Mutating a minibinder against a Chloroflexota DUF1877 family protein

The binder covered a largely helical surface of the target, a DUF1877 family protein from Chloroflexota. Aromatic and aliphatic side chains lined part of this surface, and an acidic stretch lay alongside. All structures and binding outcomes described here came from computational prediction, not from measurement.

Target sequence: MPRIVLDYDPPQTNDPQFASDSSDLVYFLSWAFSTRYGANHEMSIAALVLRGEFGIDLLPLLTFADRSVEDPADAEALERAWQDAGALADCCRRVAGAFAGDEKRLVAIREEYPALRENIEELARLAQEAAGRGARIRVTYELDG

Starting 65-residue binder: MTEEEKKKLKKLKISPTPKLLPSFIQRHIRKKMKRNGGYITLKELEKIMSDRPELLENLLKEIEQ

Folding the sequences together gives this model.
């Protein structure tokens, strides 16, 4: 079962992490990423609705990387995944707001995956706290939590 | 497993269908195939997709064409 692991730059002794199960967020980020390949899974469609009907730039949420490094390209992808924490927090809040509304495809996702909105709200808070410290944030995932 | 099913699984060696899978699963499959020398078994696919078995069902349907 996958989970999100957050990195911060500069790091802290105890880098803040998700308190909750983040597996649905890994699926959402990955299905949102797969829209570039024509994916039509319900989470992929939700990402298209967020971009097209709500005008949300999902780039901060699509800026994530596999924590497992097997070759130099993996390490490069991790380095490229560092991002502005304020921008990520803003993206997450806009997405959570859309999921809180009444758009039928987003309502369907909220009902089927109730942890997803909570995961996105938690990420918004963690990213905002990092921004308040002047830290960059990196969203990663790993396959065994 | 039949010889026909083995042939279908060998098609996955070349090009997993990226639109049918979330990106982290596609990456996991590619890594497993690399470790195996260019293939993946049905048992390994079942393990990778055990949380969402419908993903494997959809993938196998596409392989059957």

Each trial mutated the parent sequence, meaning the best binder up to that point, and was compared with it.

Trial 1 made Phe24→Ile + Lys34→Ser. Phe24, in the binder's second helix, lay against target Pro2, Val26, Tyr27, Ser30, Tyr141 and Leu143, while Lys34 formed a salt bridge with target Asp71. The pair was computed to be unfavorable. Ile24 no longer reached Pro2, Val26 or Tyr27, and the new serine found no steady partner. Either loss could have been responsible.

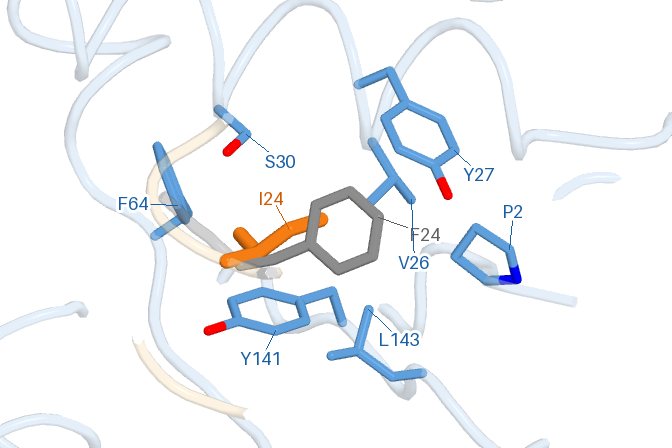
Phe24→Ile near target Pro2, Val26, Tyr27 and Tyr141, with the old side chain gray, the new one orange and target residues blue. Each close-up shows one of several predicted models, with close polar atoms joined by dashes; a bond that most other predictions lack is treated as absent in the text.

Trial 2, Arg52→Glu, changed a binder loop residue that paired with target Asp24 and leaned on target Tyr27. The charge reversal was computed to be unfavorable. Glu52 still touched Tyr27 and hydrogen-bonded to it, but the salt bridge was gone. An acid probably suited the neighborhood of Asp24 poorly.

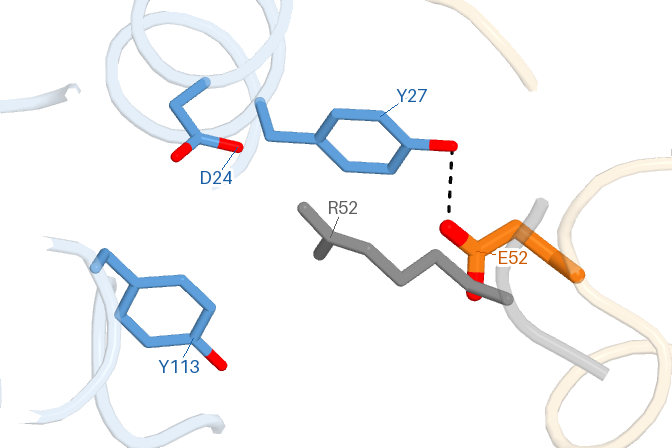
Arg52→Glu with target Asp24, Tyr27 and Tyr113.

Trial 3 combined Leu20→Lys + Phe24→Leu. Leu20, in a loop, only grazed target Trp31, whereas Phe24 occupied the hydrophobic patch around target Tyr27 and Tyr141. The computed result was unfavorable. Lys20 remained peripheral, and Leu24 lost target Val26, Leu143 and the backbone hydrogen bond to Ser30. Leucine may have filled the patch less well, though its effect was not isolated.

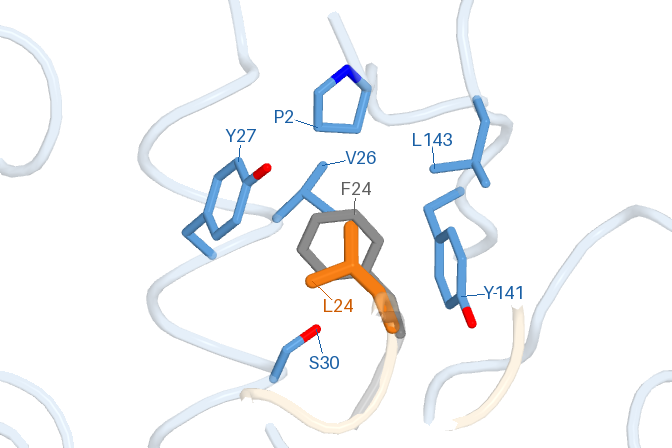
Phe24→Leu among target Pro2, Val26, Tyr27, Tyr141 and Leu143.

In trial 4, Phe24→Arg alone replaced the ring that spanned target Pro2, Val26 and Leu143. This was computed to be strongly unfavorable, and the binder could not be placed reliably. Burying a charge among nonpolar groups costs hydration, a likely contributor along with the loss of the ring.

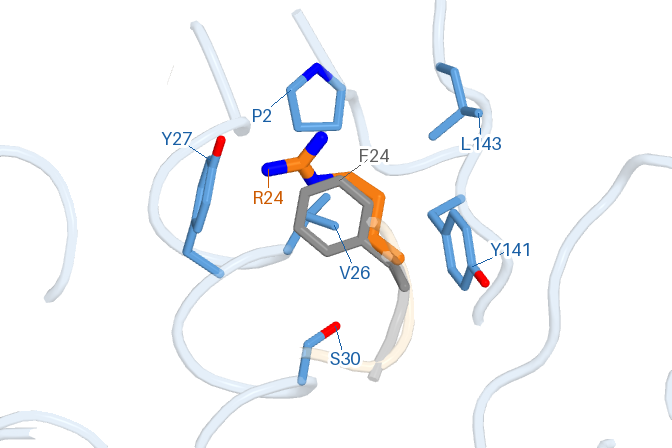
Phe24→Arg laid onto the parent's pose, near target Val26, Tyr27 and Tyr141.

Trial 5 introduced Lys19→Glu + Phe24→Thr, altering a loop residue resting on target Gly38 and the ring beside target Tyr141. Together they were computed to be highly unfavorable, leaving the binding position uncertain. Threonine offers much less nonpolar surface than phenylalanine, but the charge reversal may also have mattered.

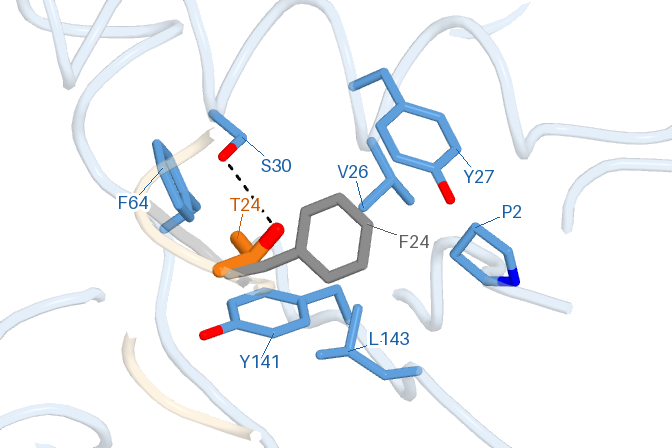
Phe24→Thr with target Val26, Tyr27, Ser30 and Tyr141.

Trial 6 tested Lys19→Met + Phe24→Val, again at the contacts with target Gly38 and the hydrophobic patch. The computation gave an unfavorable outcome. Met19 kept Gly38, while Val24 retained target Val26, Ser30, Tyr141 and Leu143 but missed Pro2 and Tyr27. Valine was plausibly too short, although the mutations could not be judged separately.

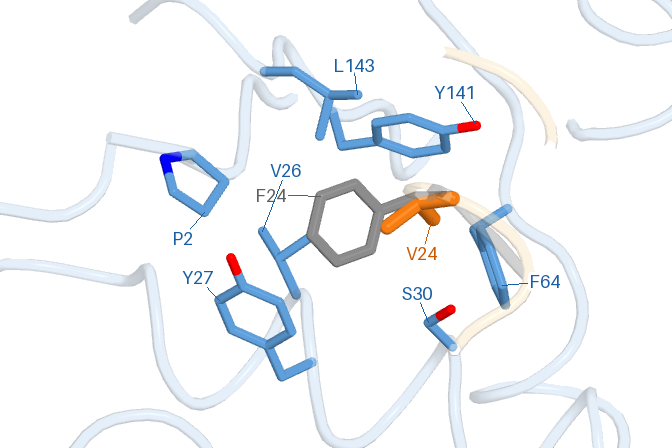
Phe24→Val with target Pro2, Val26, Tyr27 and Leu143.

Trial 7 was Phe24→Leu + Ile25→Ala. Both old residues met target Tyr27, Phe24 closely and its helical neighbor only faintly. The variant was computed to be strongly unfavorable and yielded no dependable complex. Leu24 had still docked in trial 3, so trimming Ile25 may have removed support for the helix.

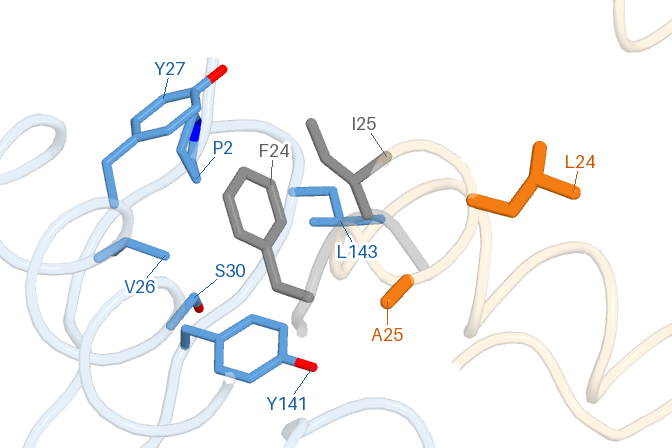
Phe24→Leu + Ile25→Ala laid onto the parent's pose, near target Tyr27, Ser30 and Tyr141.

Trial 8 paired Phe24→Leu + Leu55→Gly. Besides the ring in the hydrophobic patch, this replaced a fourth-helix leucine touching target Trp31. A highly unfavorable outcome was computed, with no trustworthy placement. Glycine lacks a side chain and tends to destabilize helices, which may have compounded the change at position 24.

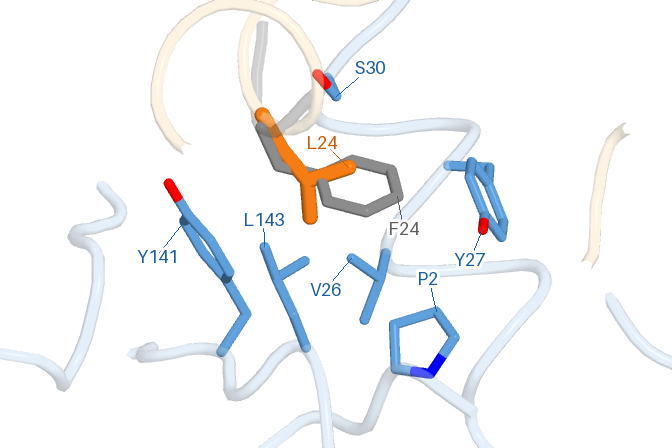
Phe24→Leu with target Pro2, Tyr27, Tyr141 and Leu143.

Trial 9 made Lys19→Tyr, where the loop lysine had rested on target Gly38. It was computed to be favorable, and Tyr19 entered the parent sequence. The tyrosine lightly brushed target Trp31, Tyr37, Gly38, Ala39 and Asn40. A broad ring may have suited this stretch, but such faint contacts did not fully explain the gain.

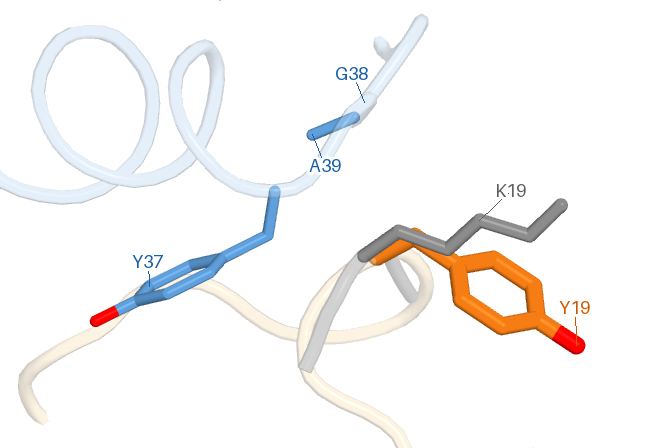
Lys19→Tyr beside target Tyr37, Gly38 and Ala39.

Trial 10, Tyr19→Leu, replaced the ring skimming the target from Tyr37 to Asn40. The swap was computed to be unfavorable. Leu19 settled against Gly38, much as lysine had. This suggested that the ring's breadth or its hydroxyl mattered more than hydrophobicity alone.

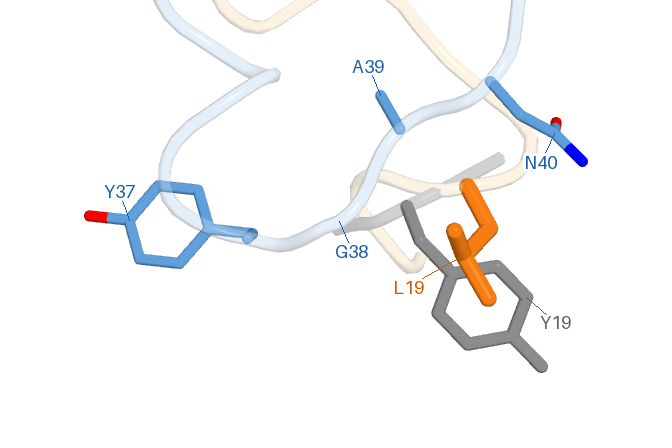
Tyr19→Leu beside target Tyr37, Gly38, Ala39 and Asn40.

In trial 11, Asp51→Val changed a loop residue touching target Met1. Its computed effect was strongly unfavorable. Val51 kept that contact, while binder Ser23 lost its backbone hydrogen bond with target Ser30 and its contact with Phe33. The local contacts gave no explanation, though valine may have reshaped the loop.

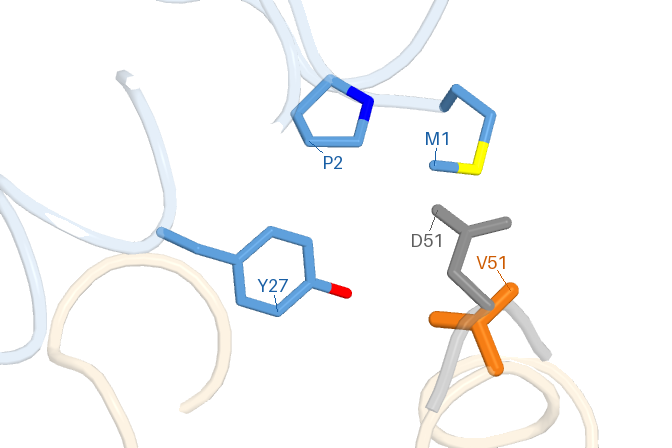
Asp51→Val with target Met1, Pro2 and Tyr27.

Trial 12 joined Ile25→Met + Lys31→Ala in the second helix. Ile25 grazed target Tyr27, while Lys31 formed salt bridges with target Asp66 and Asp74, hydrogen-bonded to Ser68 and touched Glu70. These mutations were computed to be unfavorable. Met25 met Tyr27 more fully, but Ala31 retained only Glu70. The lost charge pairing was the likelier cause, though it was not tested alone.

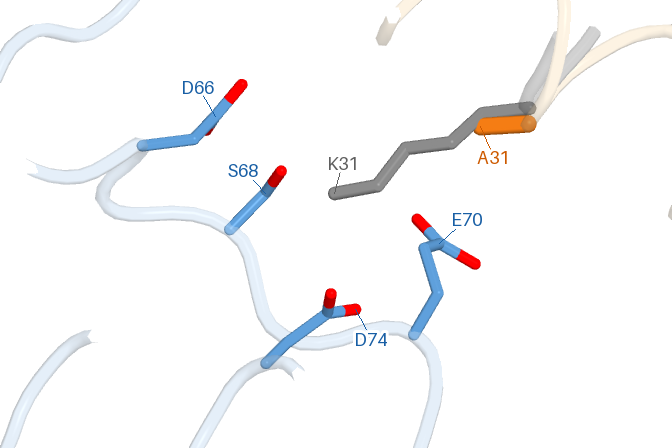
Lys31→Ala facing target Asp66, Ser68, Glu70 and Asp74.

Trial 13 made Pro22→Val just before the second helix, where the proline nestled against target Tyr27, Ser30 and Trp31. The mutation was computed to be highly unfavorable, and no reliable binding geometry emerged. Valine is similarly small and nonpolar, so proline's ring shape and restraint on the backbone were probably what counted.

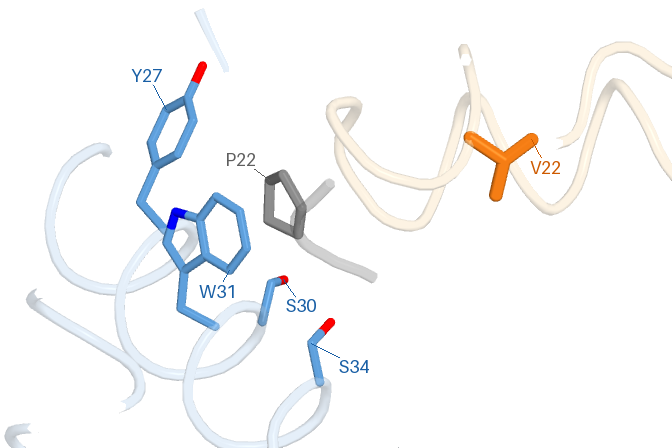
Pro22→Val laid onto the parent's pose, near target Tyr27, Ser30, Trp31 and Ser34.

Trial 14, Arg27→Tyr, replaced a second-helix arginine that formed salt bridges with target Asp66 and Asp74. The outcome was computed to be unfavorable. The new tyrosine touched Asp66 and hydrogen-bonded to Asp74, but a neutral hydroxyl was apparently a poor substitute for positive charge between these acids.

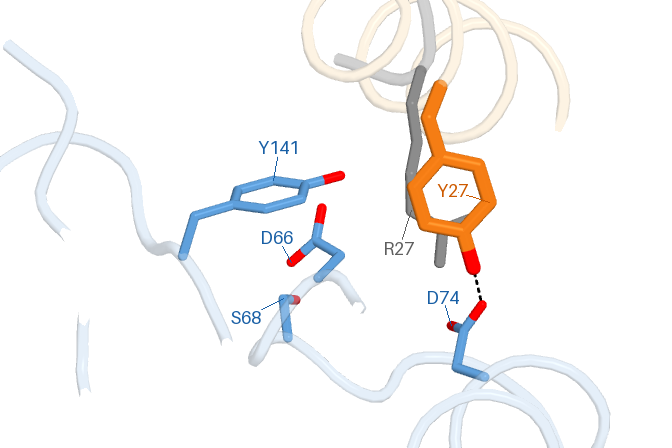
Arg27→Tyr with target Asp66, Ser68, Asp74 and Tyr141.

Trial 15 tried Phe24→Asn at the ring lying against target Val26, Tyr27 and Leu143. Computed to be strongly unfavorable, this variant had no well-defined placement. Since a neutral amide shared the fate of arginine, the patch seemed to need nonpolar bulk, beyond a mere absence of charge.

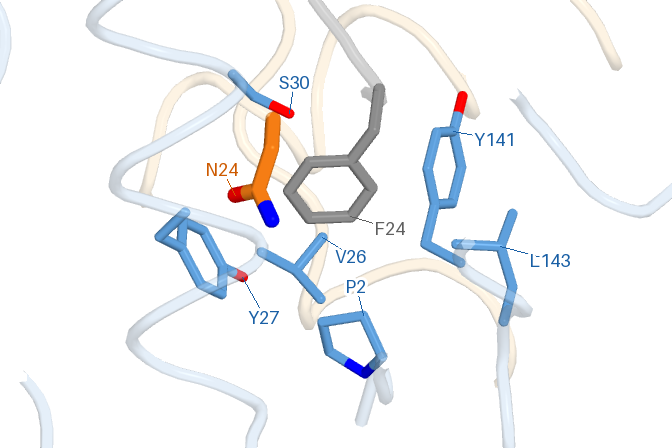
Phe24→Asn laid onto the parent's pose, near target Val26, Tyr27, Tyr141 and Leu143.

Trial 16 combined Thr17→Glu + Ser23→Tyr. Thr17, in a loop, had no steady target partner. Ser23, at the start of the second helix, touched target Ser30 and Phe33 and made backbone hydrogen bonds with Ser30 and Ser34. The pair was computed to be favorable, and both mutations joined the parent sequence. Glu17 stayed clear of the target. Tyr23 lost the bond with Ser30 but kept the other contacts and reached target Phe64, while binder Tyr19 settled against target Ala39. Added aromatic packing was a plausible reason, although neither mutation was tested alone.

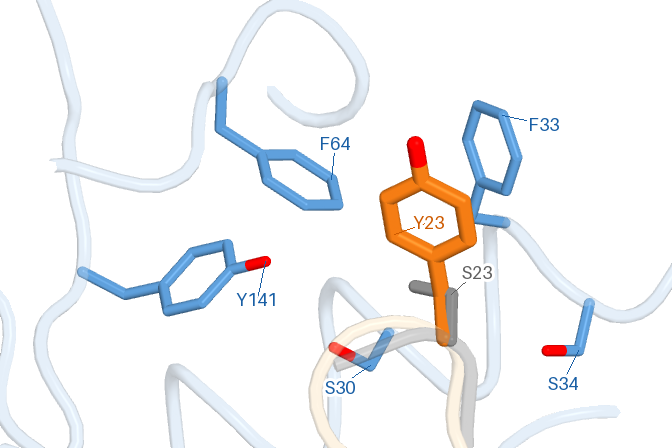
Ser23→Tyr with target Ser30, Phe33, Ser34 and Phe64.

Trial 17 made Asp51→Glu. In this parent sequence, the aspartate touched target Met1 and Tyr27 and hydrogen-bonded to the latter. The lengthening was computed to be strongly unfavorable. Glu51 kept the Met1 contact and the hydrogen bond but no longer lay against Tyr27, which hardly explained so large an effect. Taken with the valine result, this hinted that the loop needed aspartate's particular geometry.

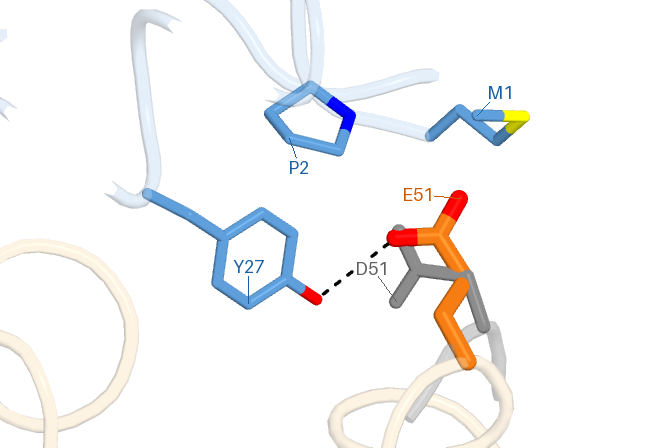
Asp51→Glu with target Met1, Pro2 and Tyr27.

Trial 18, Lys31→Arg, changed the lysine that paired with target Asp66 and Asp74, hydrogen-bonded to the Ser68 backbone and touched Glu70. It was computed to be essentially neutral, so the parent sequence kept lysine. Arg31 preserved these interactions and engaged Ser68 further. Either positive side chain seemed able to serve here.

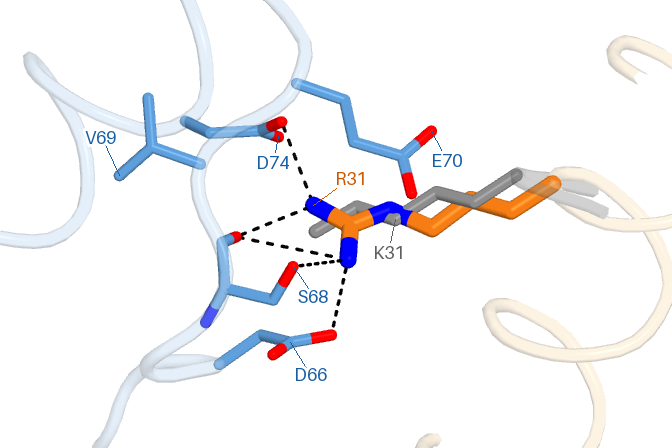
Lys31→Arg with target Asp66, Ser68, Glu70 and Asp74.

The best design overall was the one from trial 16, carrying Thr17→Glu + Lys19→Tyr + Ser23→Tyr. It was computed to be far more favorable than the starting binder, with a confidently modelled interface.

Final binder: MTEEEKKKLKKLKISPEPYLLPYFIQRHIRKKMKRNGGYITLKELEKIMSDRPELLENLLKEIEQ

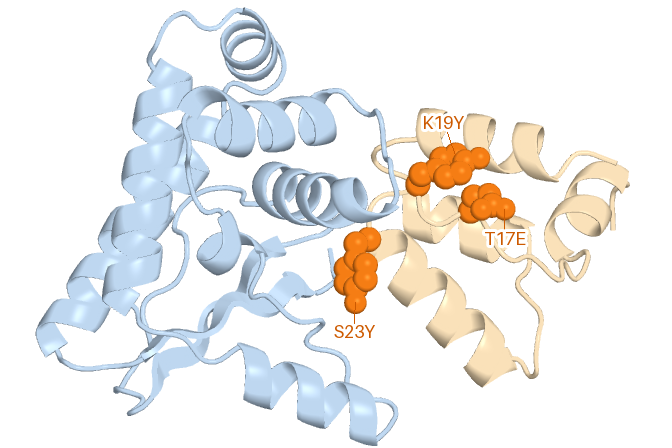
The final complex, with the target pale blue, the binder pale orange and the side chains that differ from the start as orange spheres.

The predictions favored a binder that covered the target's nonpolar surface with rings. Binder Phe24 spanned target Pro2, Val26, Tyr27, Tyr141 and Leu143, and binder Pro22 sat against target Tyr27, Ser30 and Trp31. Tyrosine was preferred at binder position 19, beside target Tyr37 and Ala39. It was probably also useful at position 23, beside target Phe33 and Phe64, though that gain was shared with Glu17.

Opposite the target's acids, the predictions favored positive charge: binder Arg27 and either lysine or arginine at position 31 near target Asp66 and Asp74, and binder Arg52 near target Asp24. Binder Lys34 and Arg35 paired with target Asp71 and Glu70, respectively, but were never tested alone. Aspartate was preferred at binder position 51, beside target Met1 and Tyr27. The changes to avoid, on these predictions, were polar or charged residues at position 24 and probably smaller aliphatic ones too, loss of the positive charges, and even modest-looking replacements of Pro22 or Asp51.